Student: The target is a bacterial DUF5348 domain-containing protein: MRNSETTLRKNDCGRWEVGIHELTSGSVVEIKIDGHWICGVIEHWHDNYYWFSRRDGVPVVLHSGIYARLPNSTERRF

The starting minibinder is: QSEVERLLEQAERVAERLRGSKAIIKASGGYMTLEENAGARAFWFLRRVGLSRGKDVSEEVVERLERIFLERKREVLQ

Folding the sequences together gives this model.
């Protein structure tokens, strides 16, 4: 893969980042699953951050191997 | 005939959306038990509708939400 796609990184405060953008509860972010970008929301639950599919709430445990990107400004709203 | 029954019916409709989410389910499946998954989805659902566990809904209602998400996920995995 020649393109630099951004993966999630955990910072010193224990929060997740996409590029230079820190994610907080309620942050809308797309993650890449099976070659497709899927929209979801970051939430803090039981001392961890998770990504929840916006459509149906299927949770994904966050880790550094996940490709992520911020959606356009329209999709950042709920 | 109550606000609780309306809430639970909404949760059932959301829970049924899993049928088209096979890739997301696969991405999440190695990190959570079925019980943890149901708990996370119930949490997500309540936040999406603007309700708080312990303030707006009783523990009994939370347990019923968890059962809905658990049973629907079991059906999809069959």
């Amino acid at each position: 893969m020649r393109n630099s796609e951004t993966t999630l990184r955990k910072n010193d405060c224990g929060r997740w980042e996409v590029g230079i953008h820190e994610l907080t509860s309620g942050s809308v972010v797309e993650i890449k699953i099976d070659g497709h970008w899927i929209c979801g929301v970051i939430e803090h639950w039981h001392d961890n951050y998770y990504w929840f599919s916006r459509r149906d709430g299927v949770p994904v445990v966050l880790h550094s191997g996940i490709y992520a990107r911020l959606p356009n400004s329209t999709e950042r709203r709920f | 005939q109550s606000e609780v029954e309306r809430l639970l019916e909404q949760a059932e409709r959301v829970a049924e959306r899993l049928r088209g989410s096979k890739a997301i389910i696969k991405a999440s499946g190695g990190y959570m038990t079925l019980e943890e998954n149901a708990g996370a989805r119930a949490f997500w659902f309540l936040r999406r509708v603007g309700l708080s566990r312990g303030k707006d809904v009783s523990e009994e209602v939370v347990e019923r939400l968890e059962r809905i998400f658990l049973e629907r996920k079991r059906e999809v995995l069959q």

Where do they meet?

Tutor: Two binder helices and their connecting loop cover target strands bearing Ile33, Glu43, Trp45, Phe52, Val58 and Pro59, and a target loop bearing Arg55 and Asp56. None of these binders has been made or assayed, so all structures and outcomes are computed.

Student: The first variant has I24R, R48Q and E66K. Ile24 packs against target Ile33 and Val58, Arg48 hydrogen-bonds to target Arg54's backbone, and Glu66 has no steady contact.

Tutor: Computed binding drops sharply, and no reliable pose emerges. Pushing a charge into a hydrophobic patch is one plausible cause.

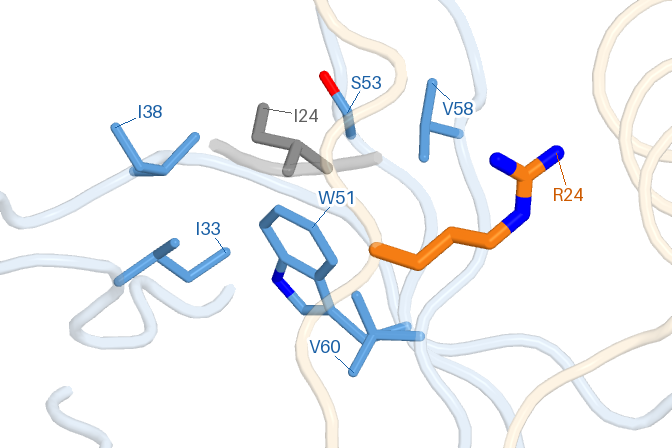
I24R overlaid on the earlier pose near target Ile33 and Val58, with the old side chain gray, the new orange and target residues blue. Only one of the repeated predictions is pictured each time, with dashes for its possible hydrogen bonds; the text follows the consensus of the predictions, so the two can differ.

Student: What about A23M, A27K and R47N? Ala23 grazes target Ile33 and Asp34, Ala27 rests on that isoleucine, and Arg47 forms a salt bridge with target Glu43.

Tutor: They are predicted to destabilize the complex greatly, leaving its arrangement uncertain. Asparagine cannot form that salt bridge, and the longer side chains may crowd target Ile33.

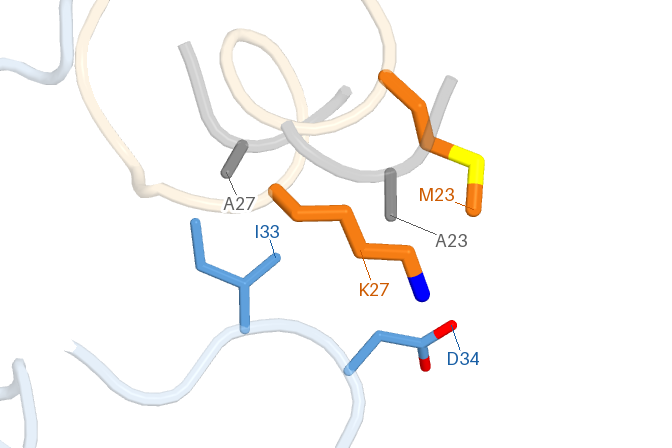
A23M and A27K overlaid on the earlier pose, by target Ile33 and Asp34.

Student: And R17H, S21E and R41D? Arg17 hydrogen-bonds with target Arg55, and Ser21 with target Arg55 and Asp56. Arg41 bonds to that aspartate's backbone and lies against target Gly57 and Pro59.

Tutor: Computed binding falls steeply, with no trustworthy placement. Two new carboxylates near target Asp56 could repel it.

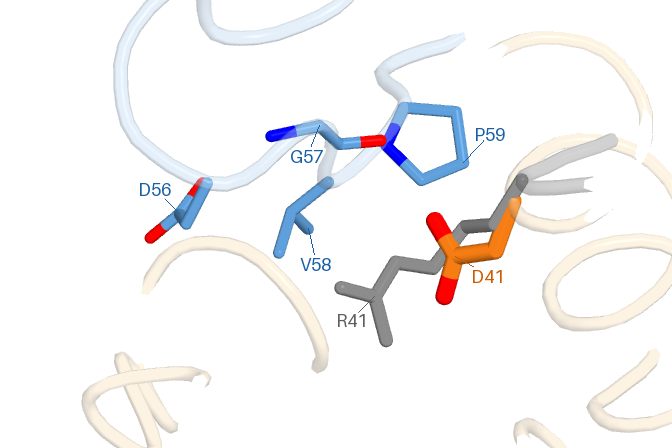
R41D near target Asp56, Gly57 and Pro59.

Student: Next come R17K, Y31G and W44F. Arg17 holds target Arg55, Tyr31 touches target Val61, and Trp44 covers target Phe52, Asp56 and Gly57.

Tutor: The model predicts strong destabilization and cannot settle on a pose. Lysine keeps the charge but has fewer hydrogen-bond donors, and the other substitutions remove packing surface. Any could matter.

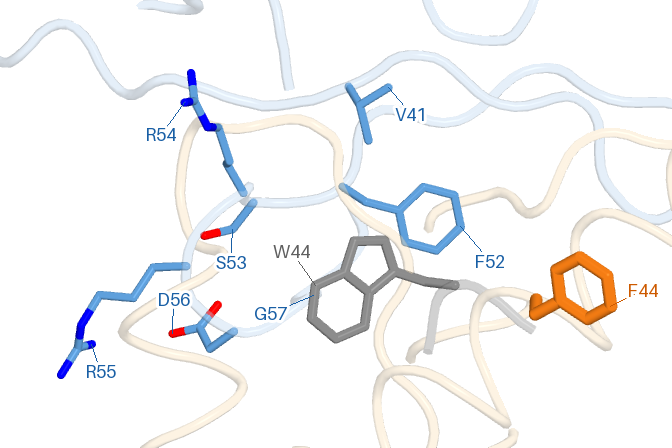
W44F overlaid on the earlier pose, near target Phe52, Asp56 and Gly57.

Student: How about N37L, G39F and F43M? Asn37 contacts target Pro59, Gly39 brushes target Trp45, and Phe43 packs against target Glu43, Trp45 and Phe52.

Tutor: Computed binding goes far down, without a dependable pose. Perhaps position 39 lacks room for a ring, while position 43 needs one against the target's aromatics.

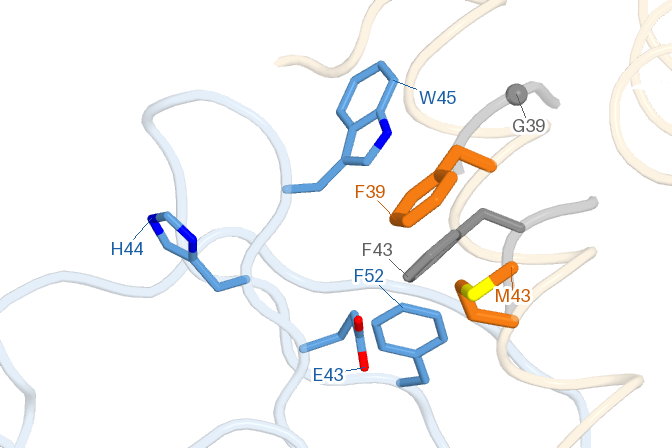
F43M and G39F near target Glu43, Trp45 and Phe52.

Student: Take R17H, E36M and R47E. The arginines engage target Arg55 and Glu43 respectively, and Glu36 skims target Trp45.

Tutor: A large destabilization is predicted, and the docking is unresolved. Reversing the charge opposite target Glu43 probably turns attraction into repulsion.

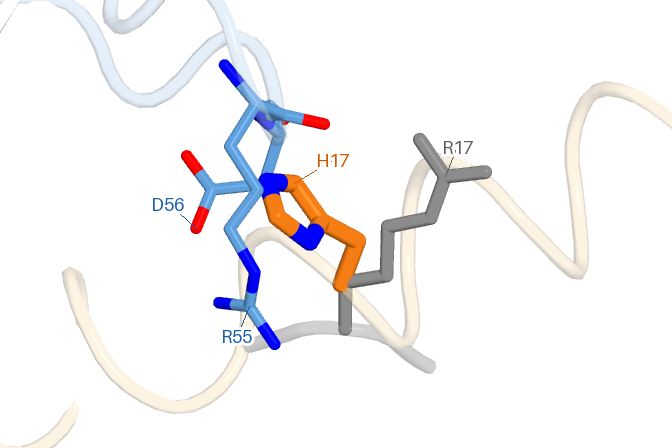
R17H overlaid on the earlier pose, beside target Arg55 and Asp56.

Student: What if those arginines change through R17G and R47H, while F43Y alters the ring on target Glu43, Trp45 and Phe52?

Tutor: Computed binding goes down. Tyr43 keeps target Trp45 and hydrogen-bonds to target His44's backbone, but Gly17 and His47 scarcely reach the target, and Ser21 loses its bond to target Arg55. The lost polar contacts likely outweigh the gains.

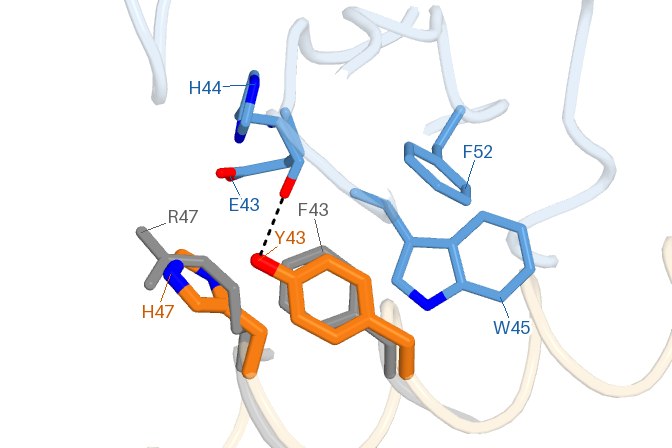
F43Y and R47H near target Glu43, His44, Trp45 and Phe52.

Student: Consider G20S, I24V and R47K. Gly20 hardly touches target Arg55, Ile24 sits on target Ile33 and Val58, and Arg47 pairs with target Glu43.

Tutor: This variant is predicted to stabilize the complex and becomes the running best. Ser20 adds a hydrogen bond to target Arg55, while Val24 and Lys47 preserve the packing and salt bridge. That extra bond may explain the gain, though it is not isolated.

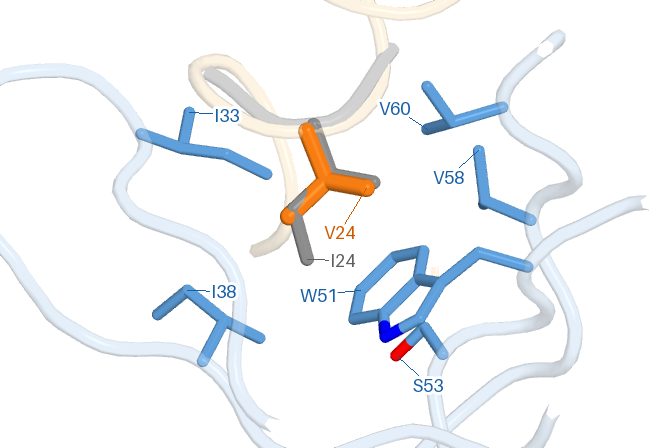
I24V among target Ile33, Ile38, Val58 and Val60.

Student: On that background, what of A23P, A42V and W44Y? Ala23 grazes target Ile33 and Asp34, Ala42 has no steady contact, and Trp44 covers target Phe52, Asp56 and Gly57.

Tutor: Computed binding is about unchanged, so none is kept. Tyr44 trades target Asp56 for Glu43, while Pro23 and Val42 make no lasting contact. Small gains and losses elsewhere may cancel.

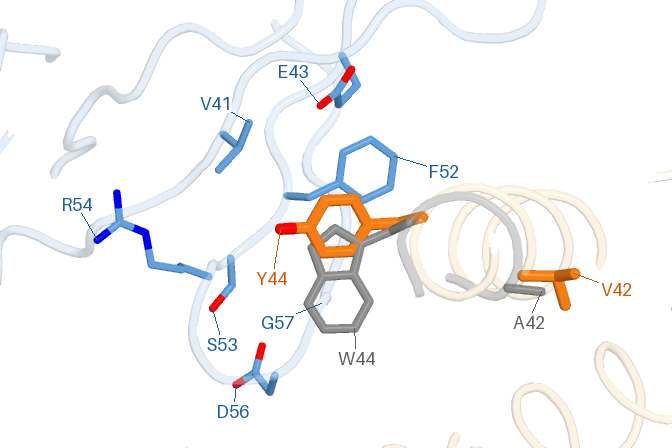
W44Y and A42V, with target Glu43, Phe52 and Gly57.

Student: And R17A, E36A and R41K? The arginines hydrogen-bond to target Arg55 and Asp56 respectively, and Glu36 lightly touches target Trp45.

Tutor: Computed binding plunges, and no pose is convincing. Alanine has no side chain able to grip the target loop, which may contribute.

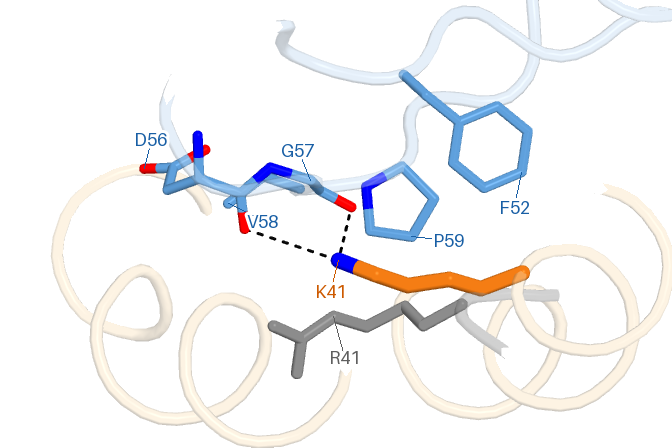
R41K near target Asp56, Gly57 and Pro59.

Student: Then R17F, S21M and E36R? Arg17 and Ser21 bond to the target's Arg55 loop, and Glu36 borders target Trp45.

Tutor: They are predicted to destabilize the complex severely, with no clear binding mode. Hydrophobic side chains presumably cannot replace the hydrogen bonds to that loop.

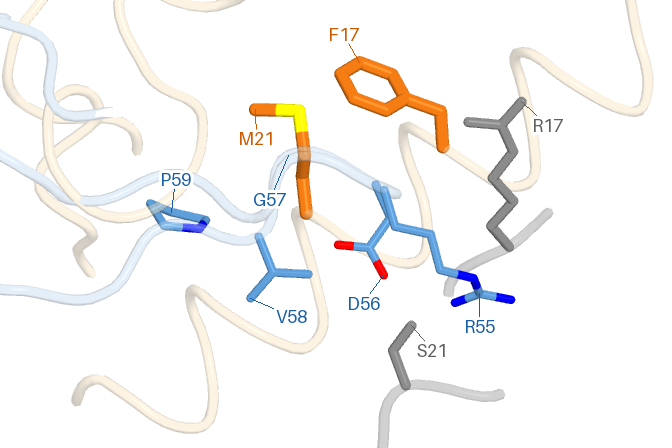
R17F and S21M overlaid on the earlier pose, by target Arg55 and Asp56.

Student: What about S21K, A23Y and A40V? Ser21 bonds to target Arg55 and Asp56, Ala23 is near target Asp34, and Ala40 nestles among target Trp45, Phe52 and Pro59.

Tutor: Computed binding declines heavily, and placement is unreliable. All three add bulk, possibly where the fit is already tight.

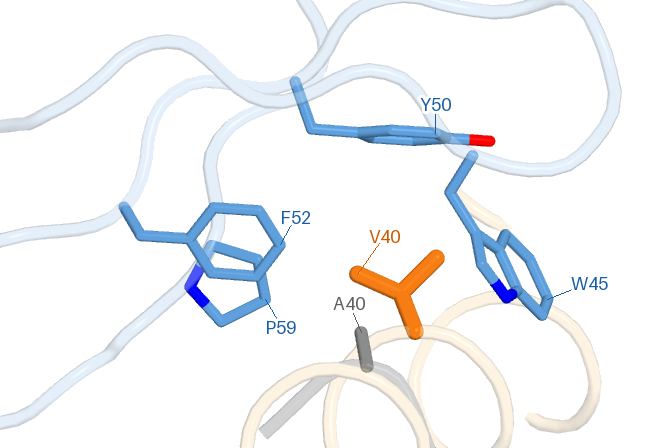
A40V among target Trp45, Tyr50, Phe52 and Pro59.

Student: And A27S, E36D and A40P? Ala27 touches target Ile33, Glu36 skims target Trp45, and Ala40 occupies that same hollow.

Tutor: The predicted destabilization is large, with no credible pose. Proline may distort the second helix, and serine puts a hydroxyl against a hydrophobic surface.

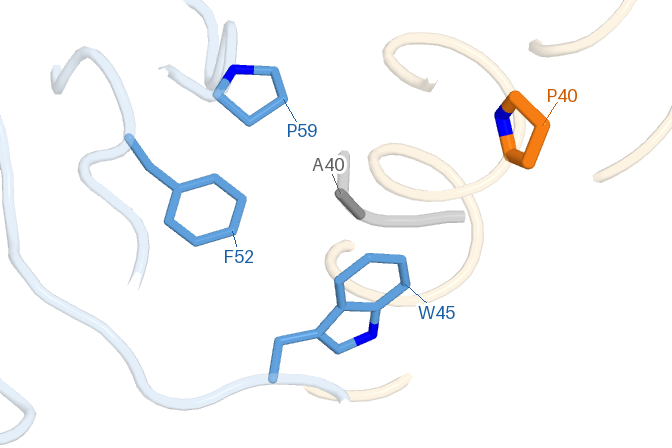
A40P overlaid on the earlier pose, near target Trp45, Phe52 and Pro59.

Student: Now S20N, A23M and K47A. Ser20 bonds to target Arg55, Ala23 grazes target Ile33 and Asp34, and Lys47 pairs with target Glu43.

Tutor: Computed binding goes down a long way, and the pose is indeterminate. Alanine cannot supply the salt bridge, though the other substitutions may share responsibility.

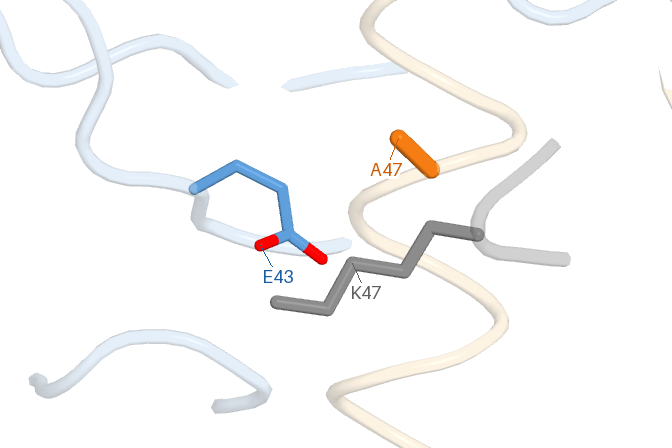
K47A opposite target Glu43.

Student: How do G39S, R41M and W44Y fare? Gly39 brushes target Trp45, Arg41 contacts target Asp56, Gly57 and Pro59, and Trp44 covers target Phe52, Asp56 and Gly57.

Tutor: Computed binding goes up, making this the running best. Ser39 packs against target Trp45, Met41 against target Gly57 and Val58, and Tyr44 against target Glu43, Phe52 and Gly57. Binder Ile25 also reaches target Val58. Since W44Y appeared in a neutral variant, improved packing from the other two seems the likelier cause.

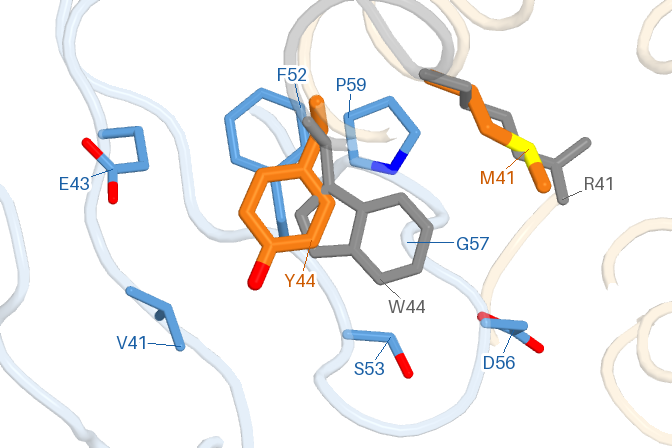
W44Y and R41M near target Glu43, Phe52, Gly57 and Pro59.

Student: From there, what about V14I, N37I and F45N? Val14 touches target Asp56, Asn37 touches target Pro59, and Phe45 has no steady target contact.

Tutor: These are predicted to destabilize the complex. Both isoleucines keep the old partners, but Arg17 loses a backbone hydrogen bond to target Arg55. Asn45 stays off the target, and losing the ring might loosen the binder's own packing.

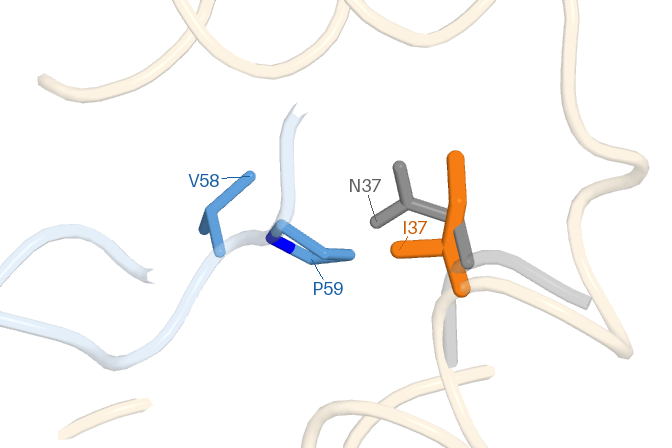
N37I beside target Val58 and Pro59.

Student: And V14I with A23P and V62A? Val14 meets target Asp56, Ala23 now rests on target Asp34, and Val62 makes no lasting target contact.

Tutor: Computed binding holds roughly level, and the running best stays. Ile14 and Pro23 retain the same partners. This suggests the previous loss came from N37I or F45N.

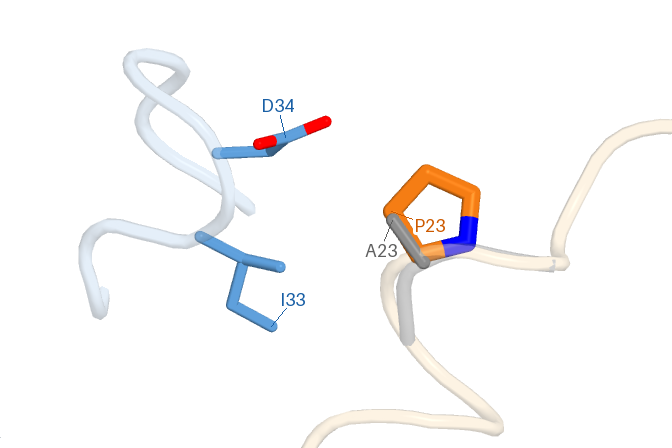
A23P beside target Ile33 and Asp34.

Student: Consider L18F, A40I and K47E. Leu18 touches target Asp56, Ala40 sits among target Trp45, Phe52 and Pro59, and Lys47 bridges to target Glu43.

Tutor: Computed binding falls sharply. Phe18 adds target Val58, but Ile40 trades target Trp45 for Tyr50, the salt bridge disappears, and Ser39, Phe43 and Tyr44 each lose a contact. Extra bulk and charge repulsion probably displace the second helix.

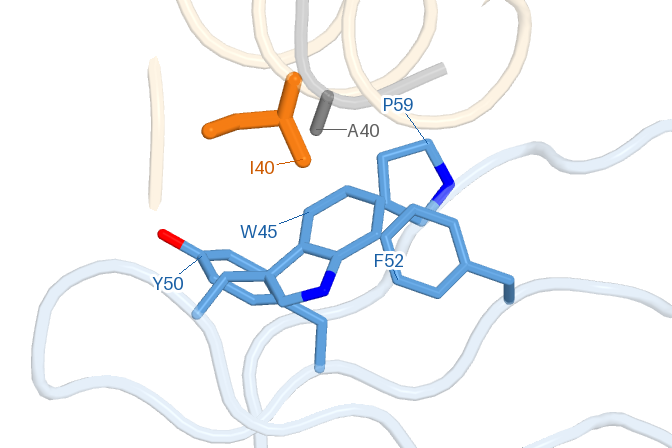
A40I among target Trp45, Tyr50, Phe52 and Pro59.

Student: What about Y31F, N37T and K47H? Tyr31 lies on target Val61 and His63, Asn37 on target Pro59, and Lys47 pairs with target Glu43.

Tutor: They are predicted to destabilize the complex. Phe31 and Thr37 keep their partners, while His47 hydrogen-bonds to target Glu43. Mostly uncharged histidine is probably a poor replacement for the salt bridge.

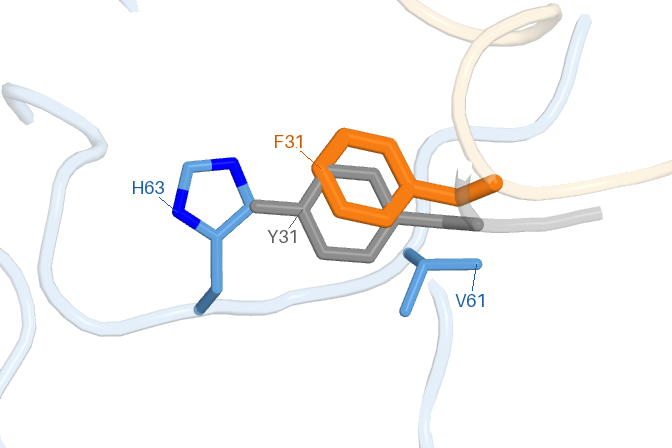
Y31F beside target Val61 and His63.

Student: Which design comes out best overall?

Tutor: The one carrying G20S, I24V, G39S, R41M, W44Y and R47K, with computed binding far above the start: QSEVERLLEQAERVAERLRSSKAVIKASGGYMTLEENASAMAFYFLKRVGLSRGKDVSEEVVERLERIFLERKREVLQ

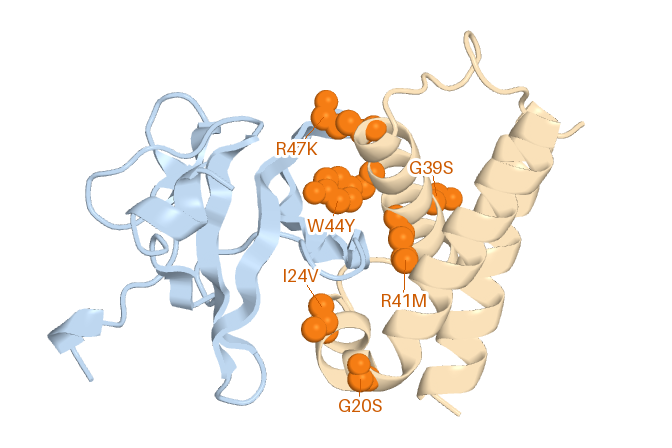
The final complex, with the target pale blue, the binder pale orange and side chains differing from the start as orange spheres.

Student: So what does this target want from a binder?

Tutor: Substitutions came in groups, so individual preferences are inferences. The predictions favor binder Arg17, Ser20 and Ser21 hydrogen-bonding to the target's Arg55 and Asp56 loop, and lysine or arginine at position 47 opposite target Glu43.

For packing, they favor compact hydrophobic Val24 and Ala27 on target Ile33, Met41 on target Val58, and Tyr31 on target Val61 and His63. Around target Trp45 and Phe52, they favor small Ser39 and Ala40, with aromatic rings at positions 43 and 44.

They argue against replacing Arg17, enlarging Ser21 or Ala40, putting charges against target Ile33, and giving up the positive charge at position 47.